Nanobody variants against a helix-turn-helix protein from Curtobacterium

The target, a Curtobacterium helix-turn-helix protein: MSASTGELAAVGIDVGAQKPAVARALVCIEARYRGRLTEPEIAAASGYSKRGLQEAFQRDLGIPPSAVVRLLRLHRARTMILANPYQPVGTAAAASGIPHFGRFSGYYRAQYGETPSDTAHAARARLPV

The starting nanobody, numbered sequentially rather than by an antibody scheme: QVQLQESGGGLVQPGGSLRLSCAASGFVFRPNGMSWVRQAPGEGREWVSGISPQGAGTDYADSVKGRFTIARDNVKNTLYLLMDSLKSDDTAVYYCAKARDFGDLGEISGLGSWGQGTQVTVSS

Backbone model:
Amino acid sequence: MSASTGELAAVGIDVGAQKPAVARALVCIEARYRGRLTEPEIAAASGYSKRGLQEAFQRDLGIPPSAVVRLLRLHRARTMILANPYQPVGTAAAASGIPHFGRFSGYYRAQYGETPSDTAHAARARLPV
Amino acid sequence: QVQLQESGGGLVQPGGSLRLSCAASGFVFRPNGMSWVRQAPGEGREWVSGISPQGAGTDYADSVKGRFTIARDNVKNTLYLLMDSLKSDDTAVYYCAKARDFGDLGEISGLGSWGQGTQVTVSS
């Protein structure tokens, strides 16, 4: 399972360990999270109904499909900020598929214990002048 | 099905220390936010601490901040609460809980699954 070893694995999800329909949904999410991605599209890719998708994710992963999308977006945004700490943090958020910076900052702080700007400032401090 | 099993409680003197553990099974542990909640005799449940899936985002109730440390081991699928400088007010049953969404781990209303609890008694 080489296609998902980076991004989904980085957020703690092993696609290869999942039932086929959940794995198909996860592959769809990993391929498309950076753009517009609706729950019906994820369900269609996996063969689930909308309700079936929600139930399977909560049962098997413990979190809803929207939370998986958000985990990947947060992870990508953080990776981009660390790689280019002088870029505006909103640019990294937008490139990661995050439509609303205010909600992004709150989820990011909940996940990482600091704001996106804090991450950028700390990363700049570690770079040579 | 989510299963959460707490352990490590017991009787300890004021100023003492305990480490609580919560073994998690029946779900994928790492992408889930986790919390500790306690309930003293005759009281409602009180959120104590929460931790993000990666372990870097932590938060604490004011009553325990500086004395308690939440941690997780994502290899062993185990949640911990390291309790130092224990006081009689810390006497309670302590519960491990899984957040419904990692964005909701800071409040009791955001927690979906609970363990059976472990008793902590701080007494001289």
């Amino acid at each position: 399972m080489s296609a998902s070893t980076g991004e989904l694995a980085a957020v703690g999800i092993d696609v290869g360990a999942q039932k086929p329909a959940v794995a198909r949904a996860l592959v769809c999410i990993e391929a498309r999270y950076r753009g517009r991605l609706t729950e019906p599209e994820i369900a269609a890719a996996s063969g689930y109904s909308k309700r079936g998708l929600q139930e399977a994710f909560q049962r098997d992963l413990g979190i809803p499909p929207s939370a998986v999308v958000r985990l990947l977006r947060l992870h990508r945004a953080r990776t981009m900020i660390l790689a280019n700490p002088y870029q505006p943090v909103g640019t990294a958020a937008a490139a990661s598929g995050i439509p609303h910076f205010g909600r992004f900052s709150g989820y990011y702080r909940a996940q990482y214990g600091e704001t996106p700007s804090d991450t950028a400032h700390a990363a700049r401090a570690r770079l040579p002048v | 099905q989510v299963q959460l099993q707490e352990s490590g409680g017991g009787l300890v003197q004021p100023g003492g220390s305990l480490r609580l553990s919560c073994a998690a099974s029946g779900f994928v542990f790492r992408p889930n936010g986790m919390s500790w909640v306690r309930q003293a005799p005759g009281e409602g449940r009180e959120w104590v601490s929460g931790i993000s899936p990666q372990g870097a985002g932590t938060d604490y109730a004011d009553s325990v901040k500086g004395r308690f440390t939440i941690a997780r081991d994502n290899v062993k699928n185990t949640l911990y609460l390291l309790m130092d400088s224990l006081k009689s007010d810390d006497t309670a049953v302590y519960y491990c809980a899984k957040a419904r969404d990692f964005g909701d781990l800071g409040e009791i209303s955001g927690l979906g699954s609970w363990g059976q609890g472990t008793q902590v008694t701080v007494s001289s």

Every structure and effect reported here came from computational prediction, and none was measured.

Glutamate in place of the binder's Phe102, in CDR3, was predicted to hurt binding severely. The phenyl ring had rested against Arg70, Leu71 and Leu74 on a target helix, and without it the nanobody could not be placed reliably. A carboxylate was probably a poor match for this largely nonpolar patch, despite the nearby arginine. The starting design remained the incumbent.

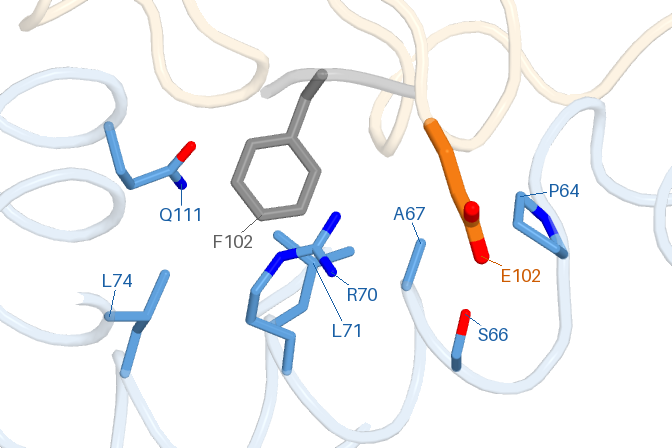
Glutamate (orange) in place of Phe102 (gray), laid onto the earlier pose, with target residues including Arg70, Leu71 and Leu74 (blue). Throughout, dashed lines are the polar contacts of just the one model drawn; only those that persist from model to model count as bonds in the text.

With phenylalanine in place of Pro31, in CDR1, predicted binding was greatly weakened relative to the incumbent. Proline had fitted against target Ile13 and Ile63, whereas the variant had no dependable pose. Both side chains are hydrophobic, so the likely difficulty was excess bulk, perhaps compounded by a less constrained loop.

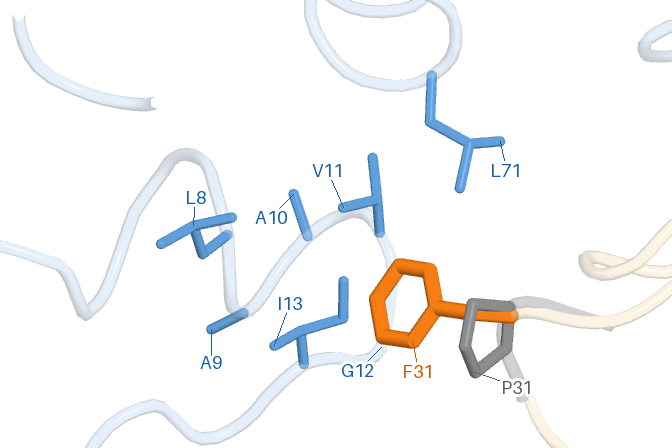
Phenylalanine in place of Pro31, laid onto the earlier pose, near target Gly12, Ile13 and Leu71.

The design with threonine in place of Gln54, in CDR2, showed much stronger predicted binding and became the incumbent. Glutamine had only grazed target Ala10, Gln111 and Tyr112. Threonine settled against the latter two and formed a hydrogen bond to the backbone of Gln111. Its short side chain apparently held a hydroxyl at a suitable distance from the end of this target helix.

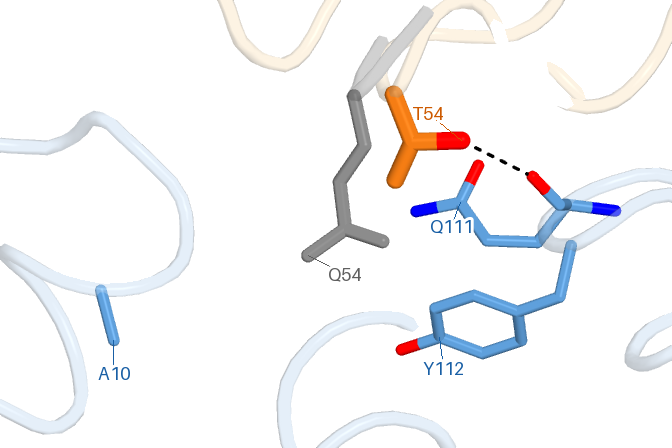
Threonine in place of Gln54, with target Ala10, Gln111 and Tyr112.

Tyrosine in place of Asn32, in CDR1, together with serine in place of Arg100, in CDR3, was predicted to hurt binding badly. Asn32 had hydrogen-bonded to the backbone of target Leu61 and lain against Gly62, while the backbone of Arg100 had bonded to target Gln58. No trustworthy complex emerged. Tyrosine may have been too large for the asparagine's site, but neither mutation was tested alone.

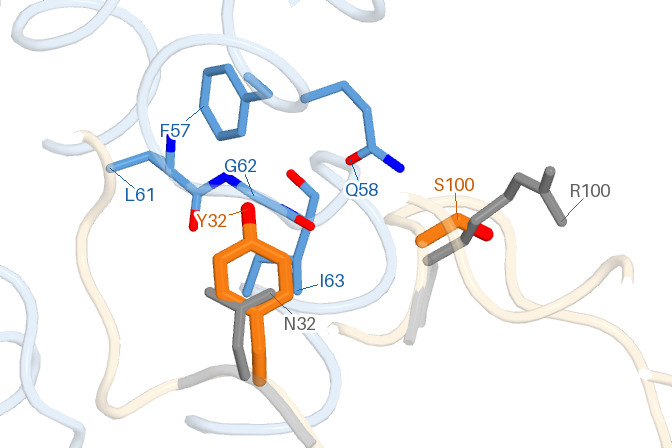
Tyrosine in place of Asn32 and serine in place of Arg100, laid onto the earlier pose, near target Gln58, Leu61 and Gly62.

With alanine in place of Gly57, in CDR2, and isoleucine in place of Lys98, in CDR3, computed binding fell far below the incumbent's. Gly57 had skirted target residues Ala110 to Gly113, and Lys98 had hydrogen-bonded to the backbone of target Gly62. Isoleucine has no side-chain donor for such a bond, although either mutation could have contributed, and the new pose was too uncertain to interpret.

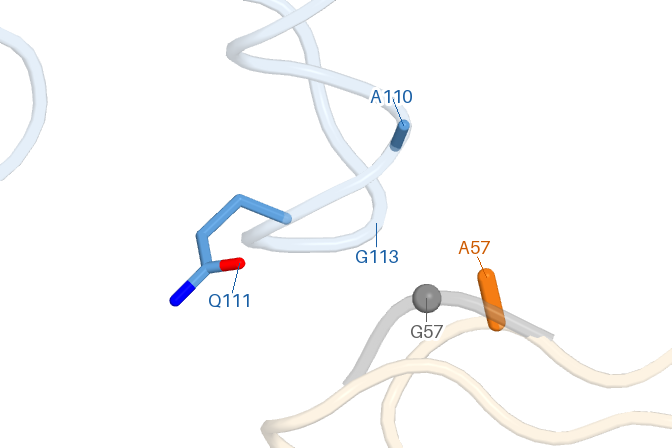
Alanine in place of Gly57, with target Ala110, Gln111 and Gly113.

The design with methionine in place of Phe27, in CDR1, showed reduced predicted binding. The ring had only brushed target Asp60, and methionine found no lasting partner. Elsewhere, Lys98 lost its hydrogen bond to target Gly62, Asn32 traded packing against that glycine for a bond to its backbone, and Pro31 gained contact with target Gly12. These shifts suggested that Phe27 helped shape the binder's own loops.

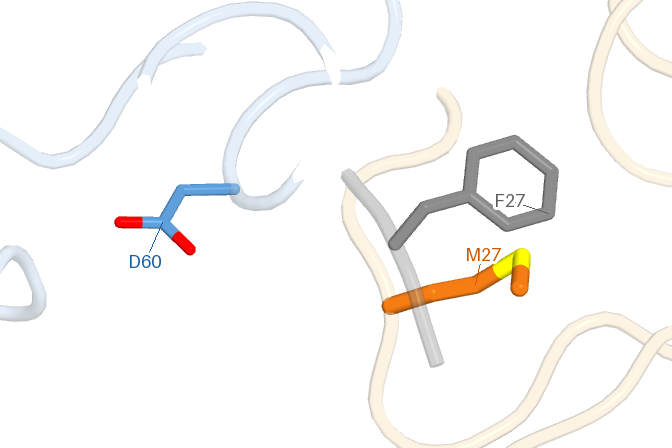
Methionine in place of Phe27, with target Asp60.

Tyrosine in place of Phe27 was predicted to hurt binding as well. The faint contact with target Asp60 disappeared, and nothing steady replaced it. The contacts did not explain why one added hydroxyl should matter, but an aromatic ring alone was evidently not enough.

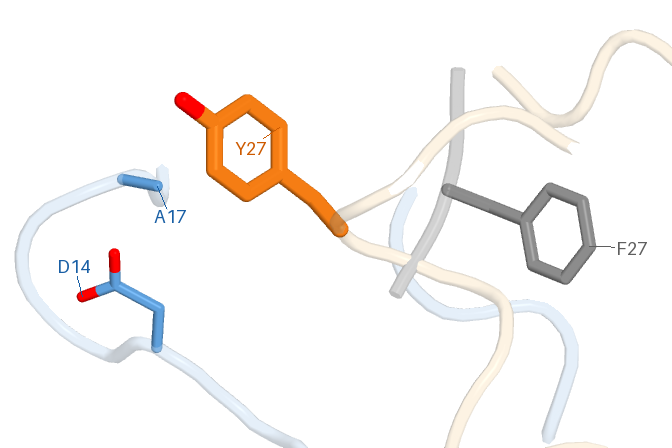
Tyrosine in place of Phe27, with the old binder laid onto the new pose, near target Asp14 and Ala17.

With alanine in place of Pro31, modelled binding was weakened relative to the incumbent. Alanine still met target Ile13 but no longer reached Ile63, and a new backbone hydrogen bond between binder Val28 and target Leu61 did not make up the difference. Since both a larger and a smaller residue had fared worse, proline seemed to supply a useful combination of size and rigidity.

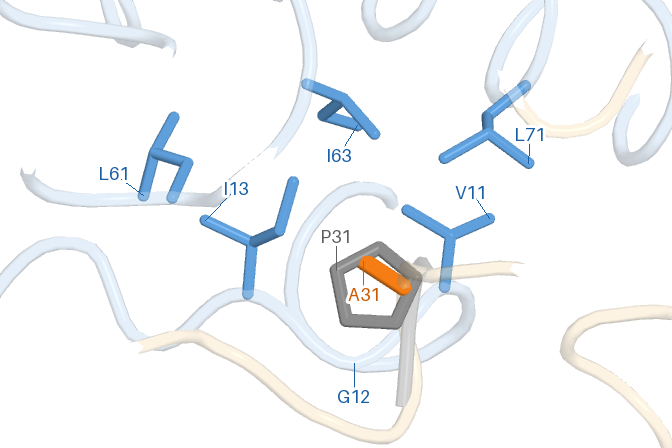
Alanine in place of Pro31, with target Ile13, Leu61 and Ile63.

The design with tyrosine in place of Asp101, in CDR3, showed lower predicted affinity. Aspartate had formed a salt bridge with target Arg70, which a neutral phenol cannot reproduce. The nanobody adopted a different pose, with the tyrosine against target Arg126, suggesting that the charge pair had helped fix its orientation.

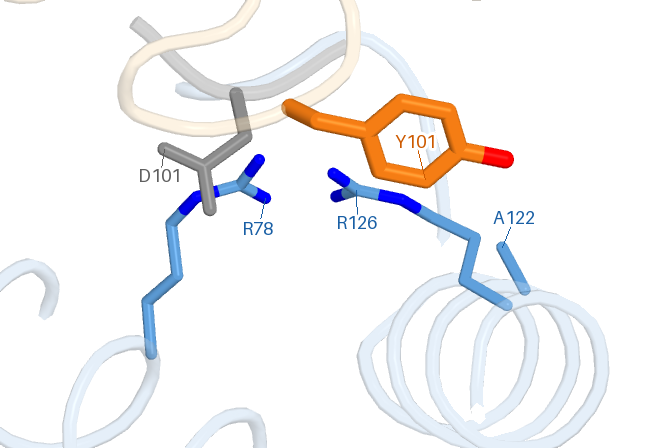
Tyrosine in place of Asp101, with the old binder laid onto the new pose, near target Arg78, Ala122 and Arg126.

Leucine in place of Phe27, combined with glutamate in place of Gly57, was expected to hurt binding. The pose changed here too. Position 27 left target Asp60 and lay loosely beside target residues Ala110 to Gly113, where Gly57 had been, while the glutamate made no consistent contact. The rearrangement could not be assigned to one mutation.

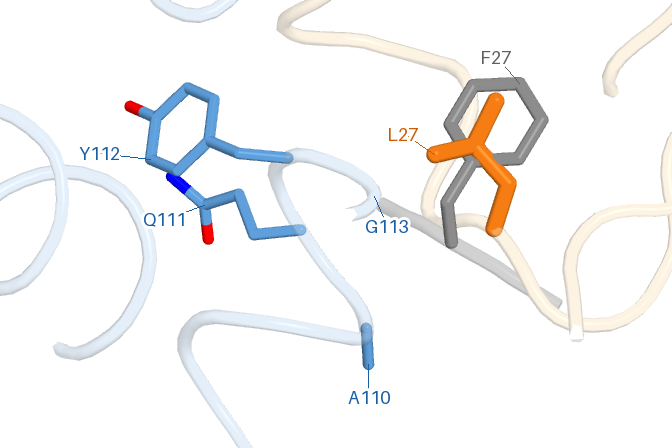
Leucine in place of Phe27, with the old binder laid onto the new pose, near target Ala110, Gln111, Tyr112 and Gly113.

With tryptophan in place of Phe102, predicted binding improved, and this design, which retained Thr54, became the incumbent. The indole kept the contacts that phenylalanine had made with target Ala67, Arg70, Leu71 and Leu74, and extended to Ile63, Tyr107 and Gln111. It also hydrogen-bonded to the backbone of Ala67. The broader ring probably filled the site more completely, while its NH offered a donor that phenylalanine lacks.

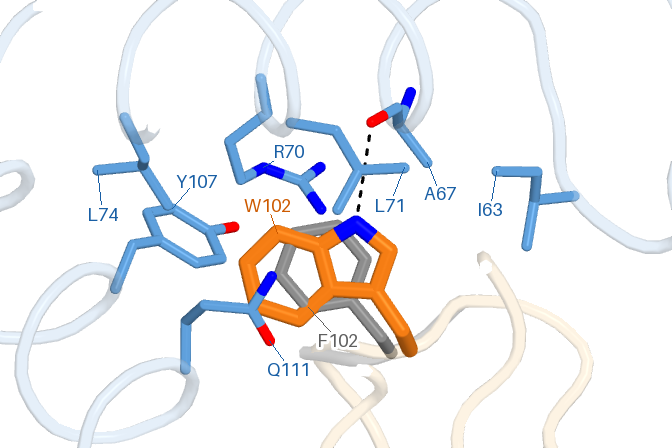
Tryptophan in place of Phe102, with target Ile63, Ala67, Arg70, Leu71, Leu74, Tyr107 and Gln111.

The design with valine in place of Gly57 showed sharply reduced predicted binding. Glycine had made only glancing contact with target residues Arg109 to Gly113, yet this single mutation left the nanobody without a reliable pose. The position may have offered too little room for a branched side chain, or required a backbone conformation that glycine adopts most easily.

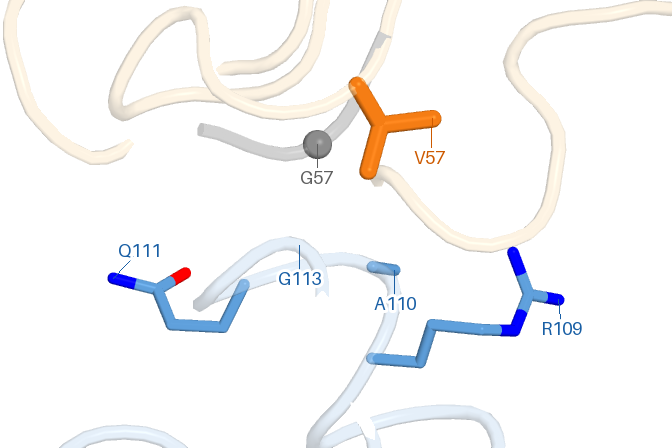
Valine in place of Gly57, with target Arg109, Ala110, Gln111 and Gly113.

Phenylalanine in place of Leu105 and aspartate in place of Gly112, both in CDR3, were together predicted to help binding, and both passed into the new incumbent. Neither original residue had engaged the target steadily. Phe105 now leaned on target Ala110, while Asp112 lightly touched target Gln58. Elsewhere, Pro31 gained packing with target Ile63, Lys98 did so with target Gly62, and the Thr54 backbone bonded to target Gln111, although Asp101 lost contact with target Pro64. The pair may have seated the whole interface better, but their separate contributions remained unknown.

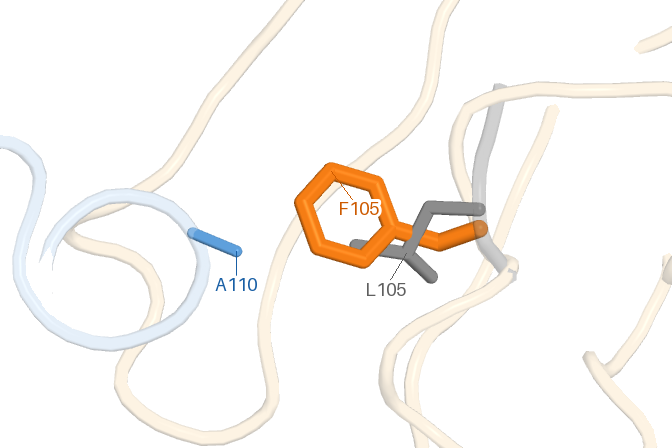
Phenylalanine in place of Leu105, with target Ala110.

With tyrosine in place of both Gly57 and Trp102, computed binding was greatly weakened relative to the incumbent. Tyr57 lay against target Gly113. Tyr102 still met target Ala67, Arg70 and Leu71, but gave up Ile63, Leu74, Gln111 and the hydrogen bond to Ala67. Binder Ser52 and Thr54 each lost a bond to target Gln111, and Pro31 parted from target Ile13. Poorer filling at 102 and crowding at 57 were both plausible causes.

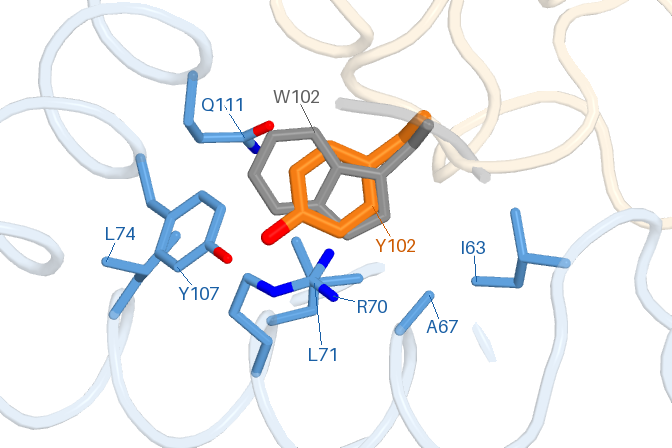
Tyrosine in place of Trp102, with target Ile63, Ala67, Arg70, Leu71 and Leu74.

The design with leucine in place of Thr54 showed far weaker predicted binding. Leucine still lay against target Gln111 and Tyr112, but both hydrogen bonds to Gln111 vanished. Binder Arg30 also lost its bond to the backbone of target Ala9, while Trp102 gained contact with target Tyr107. Threonine's advantage therefore seemed to depend on compact hydrogen bonding more than on packing alone.

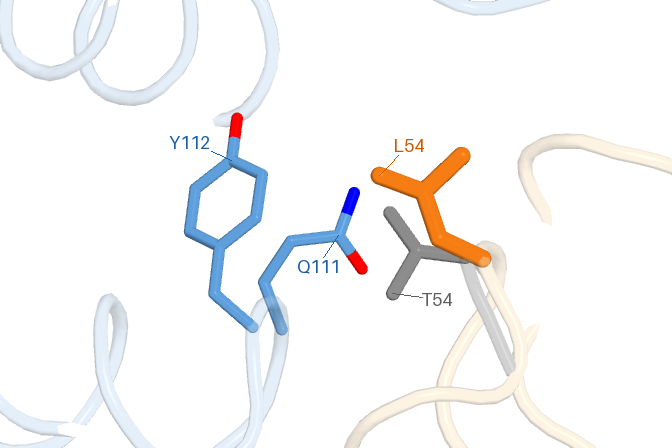
Leucine in place of Thr54, with target Gln111 and Tyr112.

Glycine in place of Ser52 and alanine in place of Gly57, both in CDR2, were jointly predicted to hurt binding. Serine had touched target Gln111 and hydrogen-bonded to its backbone, whereas Gly52 merely grazed target Ala110. Ala57 and Trp102 gained packing against that alanine, and Trp102 also reached target Tyr107, but the bonds from Arg30 to target Ala9 and from the Thr54 backbone to target Gln111 were lost. The added packing apparently could not repay the missing hydrogen bonds.

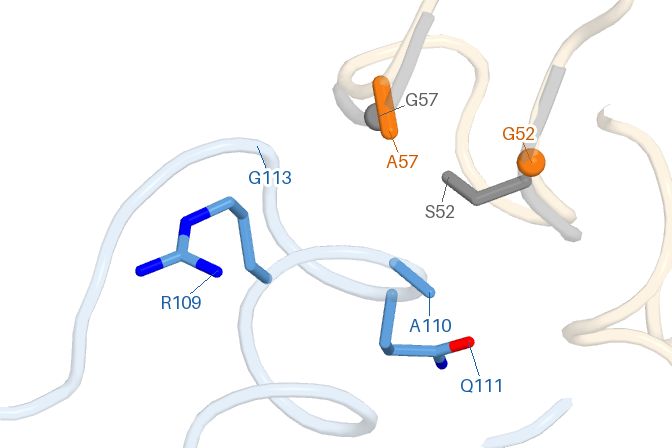
Glycine in place of Ser52 and alanine in place of Gly57, with target Arg109, Ala110, Gln111 and Gly113.

With tyrosine in place of Arg100, predicted binding was essentially unchanged, and the incumbent was kept. The hydrogen bond to target Gln58 survived, presumably because it came from the binder's backbone. The ring added contacts with target Gln58 and Pro64 without evident benefit.

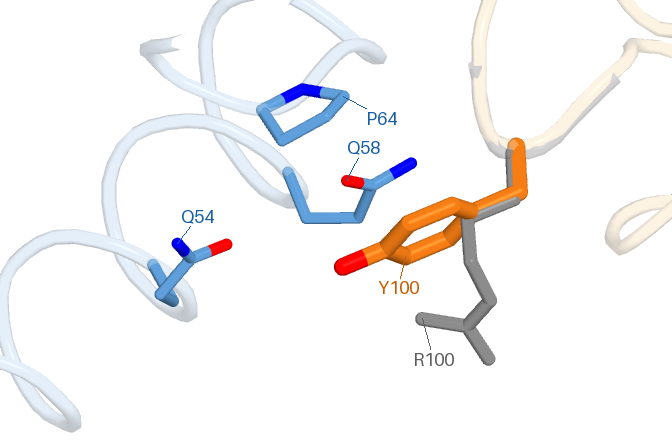
Tyrosine in place of Arg100, with the target's Gln54, Gln58 and Pro64.

The best design overall carried Thr54, Trp102, Phe105 and Asp112, and was predicted to bind far better than the start, through a confidently modelled interface.

Its sequence: QVQLQESGGGLVQPGGSLRLSCAASGFVFRPNGMSWVRQAPGEGREWVSGISPTGAGTDYADSVKGRFTIARDNVKNTLYLLMDSLKSDDTAVYYCAKARDWGDFGEISGLDSWGQGTQVTVSS

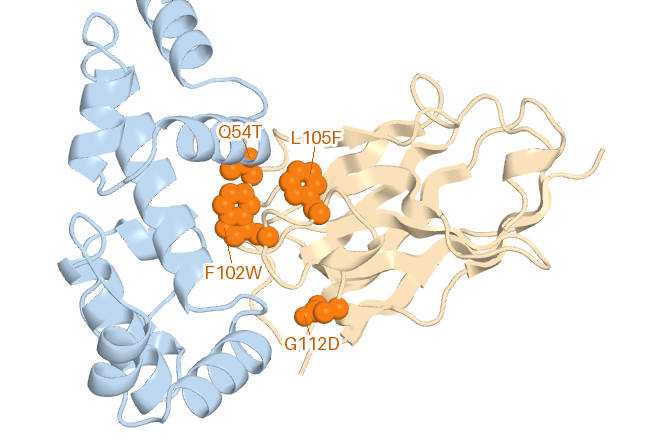
The final complex, with the target in pale blue, the binder in pale orange and the side chains that differ from the start as orange spheres.

Across the series, the predictions favored a large aromatic residue at binder position 102, best of all tryptophan, against the helical patch formed by target Ala67, Arg70, Leu71 and Leu74, with Asp101 alongside to pair with the arginine. In CDR2 they favored small hydroxyl residues bonding to the backbone of target Gln111, clearly for Thr54 and more tentatively for Ser52. In CDR1 they favored a compact proline at 31 against target Ile13 and Ile63. Binder Asn32 and Lys98 supplied hydrogen bonds to the target backbone at Leu61 and Gly62, though neither was varied alone, and Phe105 and Asp112 were supported only as a pair. Position 100 accepted either arginine or tyrosine.

The predictions disfavored a negative charge at 102, glutamine or leucine at 54, phenylalanine or alanine at 31, and tyrosine at the expense of the salt bridge at 101. They also favored leaving Phe27 and Gly57 alone: although both made little contact with the target in the later incumbents, every design that replaced either was predicted to bind less well.